The target is a thioredoxin domain-containing protein from Pseudomonadota, or possibly one domain of it.

Target sequence: MKTVNDASFQSDVIDASQRNPVVVCFAAEWSHPSQSAVASLEQMESSYAGRATFVTMDFDENQHTADRYGVSVMPGFVVFANSQPRDGWSGVYADTIREKLDQVIPRSSNTPSDAGDRPQRR

Starting minibinder sequence: MKRVMEKIEETELKLQYPLKEKIEEELAKNDIDVLLDYLKDYKNNFLEHSDEFMKDVSEEEKEEIKKEISKGTKEMIESYIKRLERRKKELQ

Co-folded model of the target and the binder:
């Protein structure tokens, strides 16, 4: 997973988001929730190959970008598509990140249509 | 250990919700000085607030959790204070 800073933000996030959505995760060494978020994204990255690009930004070193996009608590997420911010959230548990991503990233294939939708026995 | 780490993360997140709400409220009113006063006070008080999120852990685990969350929570608050002080200076 690529680390981005204020200097590379235009090319690695804004311009790159014209090809696929770019999910920016702001993290800090002092924030246990943000470190868990980064670890969770690293494990999920292959599941979103070709549908989204994940990057991290250090919160303390990139205050200009954090301030511009309203990131005040850790972890902070901003999703870019077509060179525009499209969505964001912050202060979430790591195990809710997939649900958030699935709400904002288009699927290349549908959720499995394998039907668990049988009538209950009662 | 894994359970203690989950409780640390949970407690840090719960301490951040009042900060996020206060930040949003006071920025909407353009009350940077009020927000700075709140943040400086919360930096000194947040460990007392953490007790209500740890009623289900032993006293030994509680002290370990407080030790782990103290540095990070203080750094988060200090980082935001610095950002607000910079913003205030730019408005002048």
């Amino acid at each position: 997973m690529k680390t981005v800073n204020d200097a590379s933000f235009q090319s690695d996030v804004i311009d790159a988001s014209q090809r696929n959505p770019v999910v920016v995760c702001f993290a800090a060494e002092w924030s246990h929730p943000s470190q868990s978020a980064v670890a969770s994204l690293e494990q999920m990255e292959s599941s979103y190959a070709g549908r989204a690009t994940f990057v991290t930004m250090d919160f303390d070193e990139n205050q200009h970008t954090a301030d511009r996009y309203g990131v005040s608590v850790m972890p902070g997420f901003v999703v870019f598509a077509n060179s525009q911010p499209r969505d964001g959230w912050s202060g979430v548990y790591a195990d809710t990140i997939r649900e958030k991503l699935d709400q904002v990233i288009p699927r290349s294939s549908n959720t499995p249509s394998d039907a668990g939708d049988r009538p209950q026995r009662r | 250990m894994k359970r203690v780490m989950e409780k640390i993360e949970e407690t840090e997140l719960k301490l951040q919700y009042p900060l996020k709400e206060k930040i949003e409220e006071e920025l909407a009113k353009n009350d940077i000085d009020v927000l700075l006063d709140y943040l400086k006070d919360y930096k000194n008080n947040f460990l007392e607030h953490s007790d209500e999120f740890m009623k289900d852990v032993s006293e030994e685990e509680k002290e370990e959790i407080k030790k782990e969350i103290s540095k990070g929570t203080k750094e988060m608050i200090e980082s935001y204070i610095k950002r607000l002080e910079r913003r205030k200076k730019e408005l002048q």

All structures here are computed rather than measured, so every effect on binding is a prediction.

Trial 1 makes E9->R + I23->E in the binder's first helix. E9 rests on the target's P33 and hydrogen-bonds to S36, while I23 lies against target S72. What do the new charges do?

Prediction: The variant ranks far worse than its parent, the best design so far, and has no reliable pose. Either the charge reversal or the loss of a nonpolar contact could be responsible.

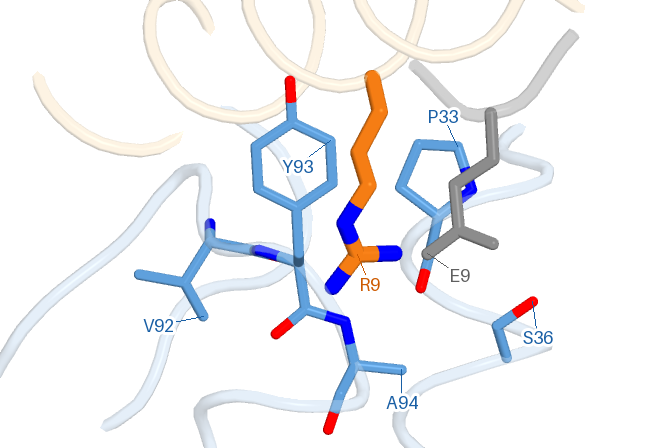
E9->R laid onto the parent's pose near target P33, S36 and Y93, with the old side chain gray, the new one orange and target residues blue. Each close-up shows one of several predicted models, with close polar atoms joined by dashes; a bond that most other predictions lack is treated as absent in the text.

Trial 2 makes G72->A in the binder's third helix, where the glycine only grazes target W30. Does a methyl group matter?

Prediction: It ranks better and becomes the parent. A72 touches target W30 and H32 only lightly, but binder E9, S79 and Y80 gain packing on target H32, W30 and F59, respectively. Alanine favors a helix more than glycine does, so it may steady this part of the binder.

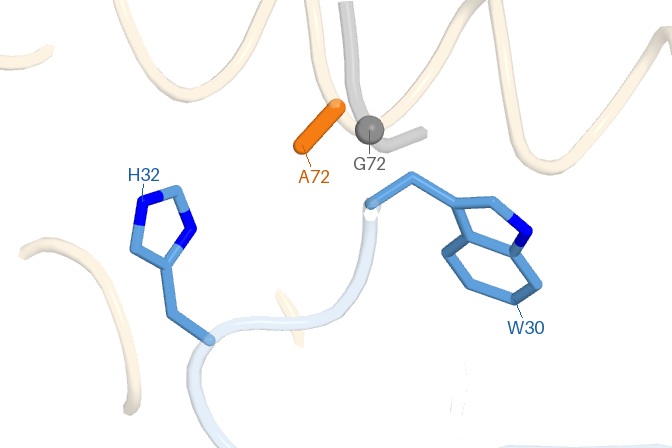
G72->A beside target W30 and H32.

Trial 3 makes L13->Y + Q16->N + K43->V + E75->G. L13 packs on target P33, G91, V92 and Y93, and Q16 meets target V73 and hydrogen-bonds to the M74 backbone. E75 lies on target W30, while K43 has no lasting contact. How does the set fare?

Prediction: It is predicted to boost binding, and all four substitutions are carried forward. Y13 keeps leucine's packing partners and adds hydrogen bonds to the backbone of target V92 and A94. N16 and G75 barely reach the target, and V43 stays clear. A ring that packs while offering a hydroxyl is a plausible source of the gain, though no substitution is tested alone.

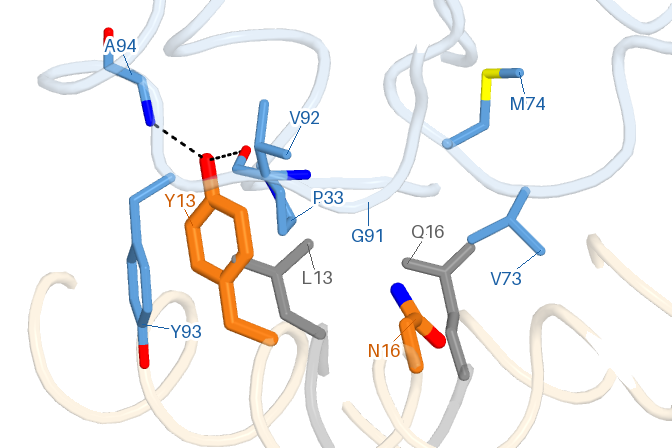
L13->Y + Q16->N among target P33, V73, M74 and G91 to A94.

Trial 4 makes E9->D + N16->S + I23->L + E24->R. E9 packs on target H32 and P33 and bonds to S36, while the other three skim the target's G70 to M74 loop. What follows?

Prediction: The design ranks far worse, with no dependable placement on the target. Aspartate may be too short to reproduce glutamate's contacts, but the accompanying changes leave the cause open.

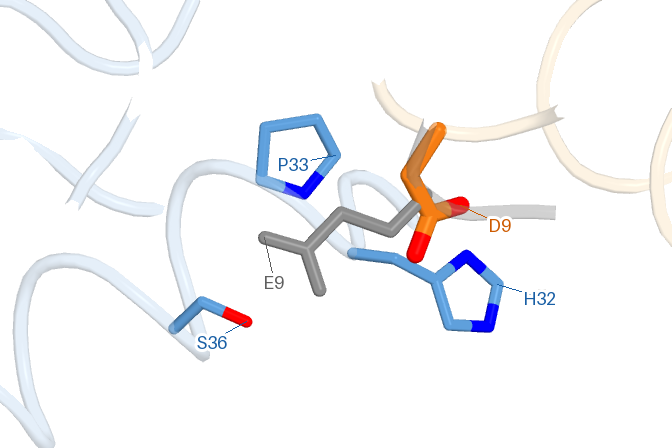
E9->D laid onto the parent's pose by target H32, P33 and S36.

Trial 5 makes I81->L, at a third-helix position with no steady target contact. What does swapping isomers do here?

Prediction: This is predicted to diminish binding greatly. L81 makes no steady contact either, yet binder Y13 loses its packing on target G91 and its bond to V92, while new contacts form at target W30 and H32. Altered packing within the binder may shift its helices, although the contacts do not settle this.

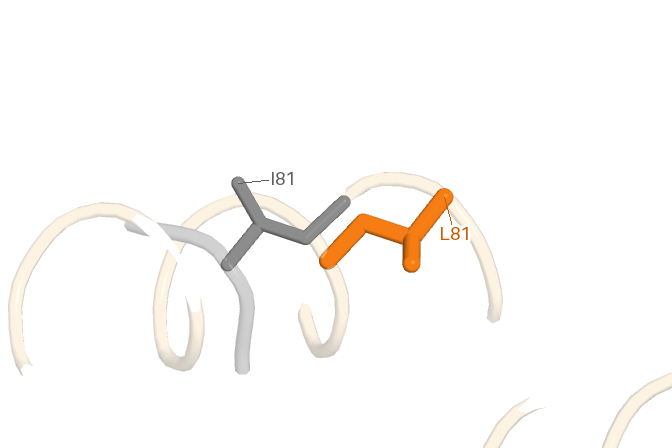
I81->L, with no target residue near enough to draw.

Trial 6 makes Y13->K + L27->P + E68->Q + A72->S. Y13 packs on target P33 and G91 to Y93 and bonds to the V92 and A94 backbone. L27, E68 and A72 brush target S72, H32 and W30, respectively. Where does this variant land?

Prediction: It ranks far worse, and no credible pose emerges. Lysine lacks tyrosine's ring and hydroxyl, and proline tends to break helices, so either could contribute.

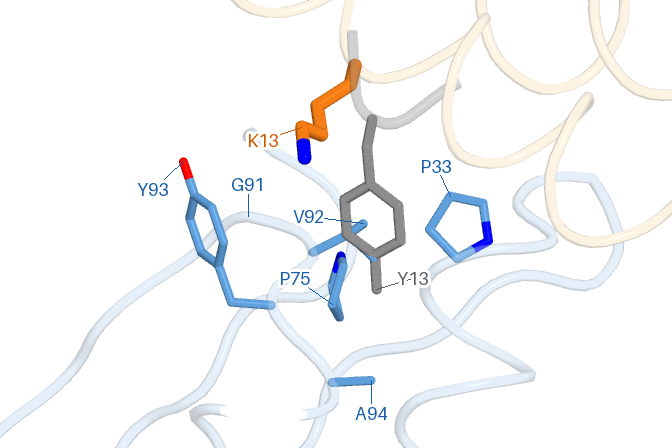
Y13->K near target P33, P75 and G91 to A94.

Trial 7 makes K20->V in the first helix, where the lysine packs on target V73. How does a short, branched side chain compare?

Prediction: A large loss of binding is predicted, even though V20 packs on both target S72 and V73. Binder S79 also trades target F59 for W30. The contacts offer no clear explanation.

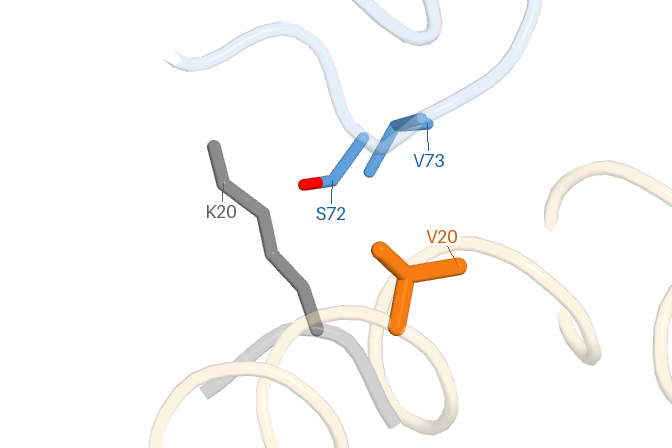
K20->V by target S72 and V73, with the old binder laid onto the new pose.

Trial 8 makes E12->Y + E68->Y + G75->Y + R83->H. E12 packs on target H32 and P33 and hydrogen-bonds to the side chain and backbone of H32. R83 forms a salt bridge with target D67 and bonds to Q63 and the V71 backbone. E68 and G75 graze target H32 and W30. What do aromatic rings bring?

Prediction: The variant ranks far worse and finds no convincing pose. The rings probably cannot reproduce the polar networks of E12 and R83, and their bulk may crowd the interface.

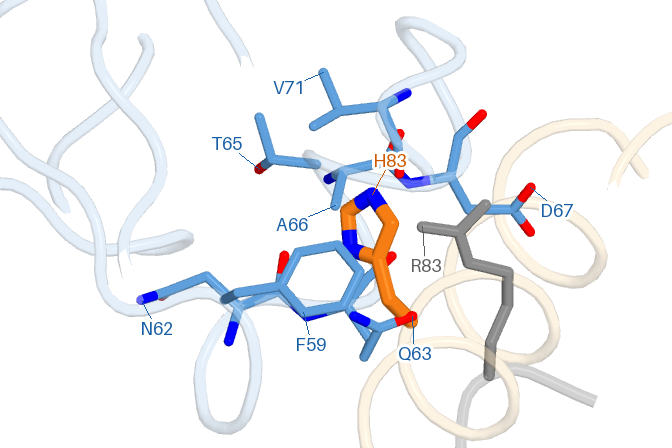
R83->H laid onto the parent's pose near target F59, Q63, D67 and V71.

Trial 9 makes Y17->I + R87->L. Y17 lightly touches target G91, and R87 makes a salt bridge with target D67. What is the effect of two aliphatic replacements?

Prediction: Together they are predicted to diminish binding sharply. I17 has no steady contact, L87 merely packs on D67, and binder R83 loses its bond to target Q63. Leaving the acidic D67 with a nonpolar neighbor in place of a positive one may be the cost.

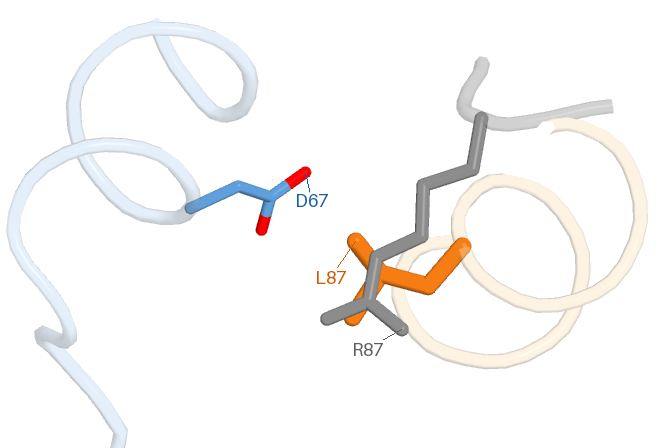
R87->L beside target D67.

Trial 10 makes Y42->H + E63->K, in the binder's second and third helices. Neither parent residue keeps contact with the target. Does the ranking move?

Prediction: It stays about level, and the parent is kept. Neither new side chain holds a target contact, which probably explains the tolerance.

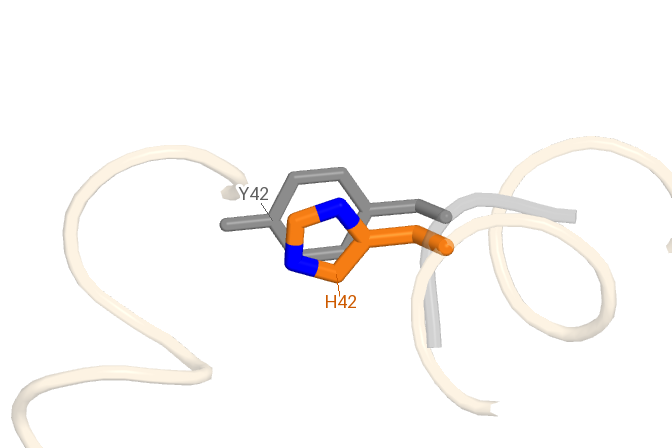
Y42->H, with no target residue close enough to show.

Trial 11 makes D31->P + E68->D. D31 sits in a binder loop without steady target contact, and E68 just reaches target H32. What comes of this pair?

Prediction: It ranks far worse, leaving the binding pose uncertain. Such slight contacts do not explain the drop. Proline may distort the loop, or aspartate may weaken the third helix.

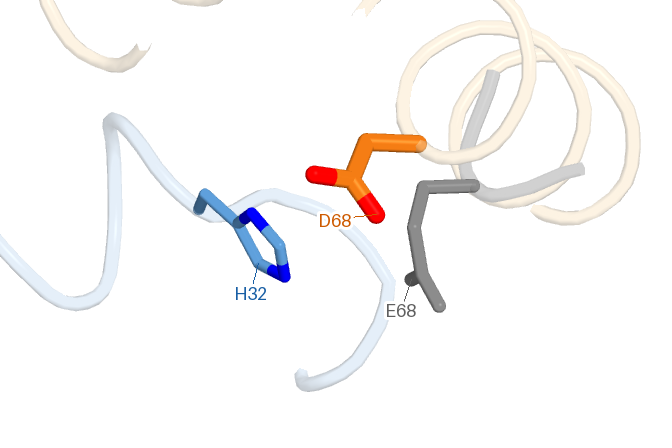
E68->D near target H32.

Trial 12 makes E9->I + K20->V + G75->K + R87->K. E9 packs on target H32 and P33 and bonds to S36. K20 rests on target V73, G75 grazes W30, and R87 pairs with D67. How do these add up?

Prediction: Predicted binding is essentially unchanged, so the parent stays. I9 packs on target H32, P33, S36 and V92, and K75 on W30. V20 makes only faint contact, K87 meets D67 without a salt bridge, and binder Y13 trades its bonds to target V92 and A94 for one to S90. Gains may offset losses, and the cost of K20->V seems to depend on its context.

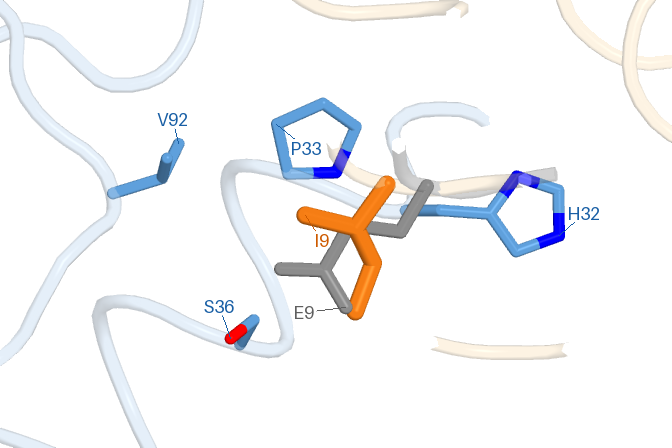
E9->I against target H32, P33, S36 and V92.

Trial 13 makes E9->I + Y17->I. E9 lies on target H32 and P33 and bonds to S36, while Y17 barely meets target G91. How do these two behave together?

Prediction: The pair ranks better and becomes the parent. I9 packs on H32 and P33 without the S36 bond, and I17 packs on target G91 and Y93. Binder M5 and Y13 gain contact with target H32 and P75, respectively. Nonpolar side chains seem to suit these rings, but both substitutions appeared in earlier sets that brought no gain, and neither can take sole credit.

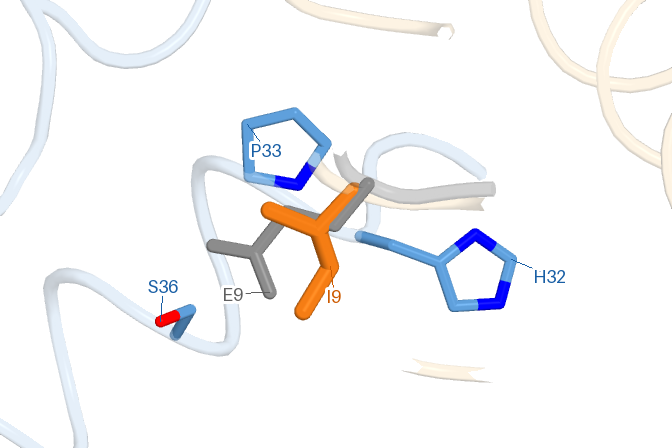
E9->I by target H32, P33 and S36.

Trial 14 makes E12->M + Y13->R + E24->T + R83->Q. E12 hydrogen-bonds to target H32, Y13 to V92 and A94, and E24 to S72, while R83 links target Q63, D67 and V71. What happens when these are exchanged?

Prediction: A steep fall in binding is predicted, with no trustworthy pose. Methionine cannot match glutamate's hydrogen bonds, arginine fills space differently from tyrosine, and glutamine has no charge to offer D67. Several losses probably combine.

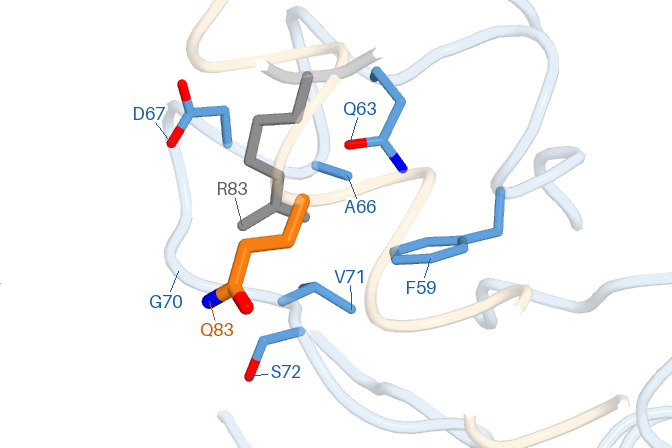
R83->Q laid onto the parent's pose near target Q63, D67, V71 and S72.

Trial 15 makes K20->R + K71->V. K20 packs on target V73 and now bonds to the S90 backbone, while K71 brushes target W30. What does replacing these lysines do?

Prediction: The result ranks far worse. R20 packs on target S72 instead, and binder V71 has no steady contact. Binder Y13 loses its packing on target P75 and Y93 and its bond to V92. The first helix may have shifted, so keeping the charge at position 20 appears insufficient in this pair.

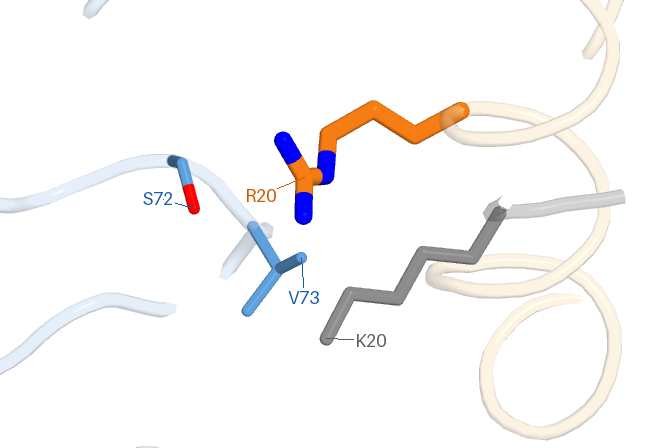
K20->R near target S72 and V73, with the old binder laid onto the new pose.

Trial 16 makes I9->T + Y80->K + K82->Y + R83->A. I9 packs on target H32 and P33, and Y80 on target F59 and S72. K82 bonds to the target's D60 backbone, and R83 engages Q63, D67 and V71. How does this combination rank?

Prediction: It ranks far worse, without a well-defined pose. Alanine cannot make arginine's bonds, and lysine removes the ring beside F59, which together may loosen the third helix's hold.

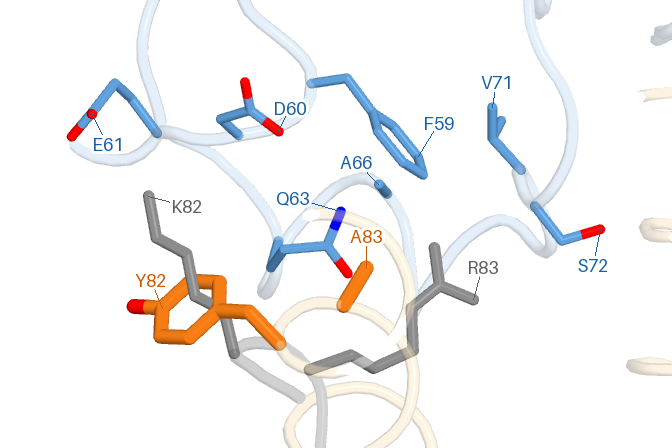
R83->A + K82->Y laid onto the parent's pose near target F59, D60, Q63 and V71.

The best design overall comes from trial 13 and carries E9->I + L13->Y + Q16->N + Y17->I + K43->V + G72->A + E75->G. It ranks far better than the start, and its interface is predicted with confidence.

Final sequence: MKRVMEKIIETEYKLNIPLKEKIEEELAKNDIDVLLDYLKDYVNNFLEHSDEFMKDVSEEEKEEIKKEISKATKGMIESYIKRLERRKKELQ

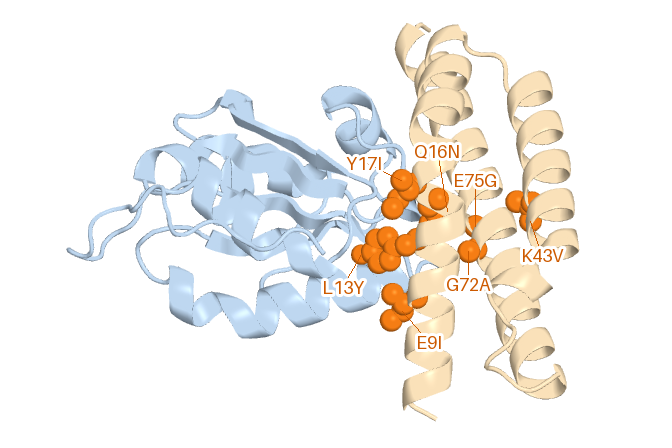
The final complex, with the target pale blue, the binder pale orange and side chains that differ from the start as orange spheres.

For this target, the predictions favor nonpolar packing reinforced by specific polar bonds. On the binder's first helix, M5, I8 and I9 cover target H32, and E12 hydrogen-bonds to it. Y13 packs among target P33, P75, V92 and Y93 while bonding to the backbone, I17 covers G91 and Y93, and K20 reaches V73 and S90.

On the third helix, the predictions favor alanine over glycine at 72, with M76 against target W30 and Y80 against F59. They also favor keeping R83 and R87 opposite the acidic target D67.

Every variant replacing binder E12, Y13 or R83, or introducing proline, ranks far worse, though always alongside other substitutions. The predictions also discourage I81->L and, on its own, K20->V, so even a modest change away from the main contacts can be costly.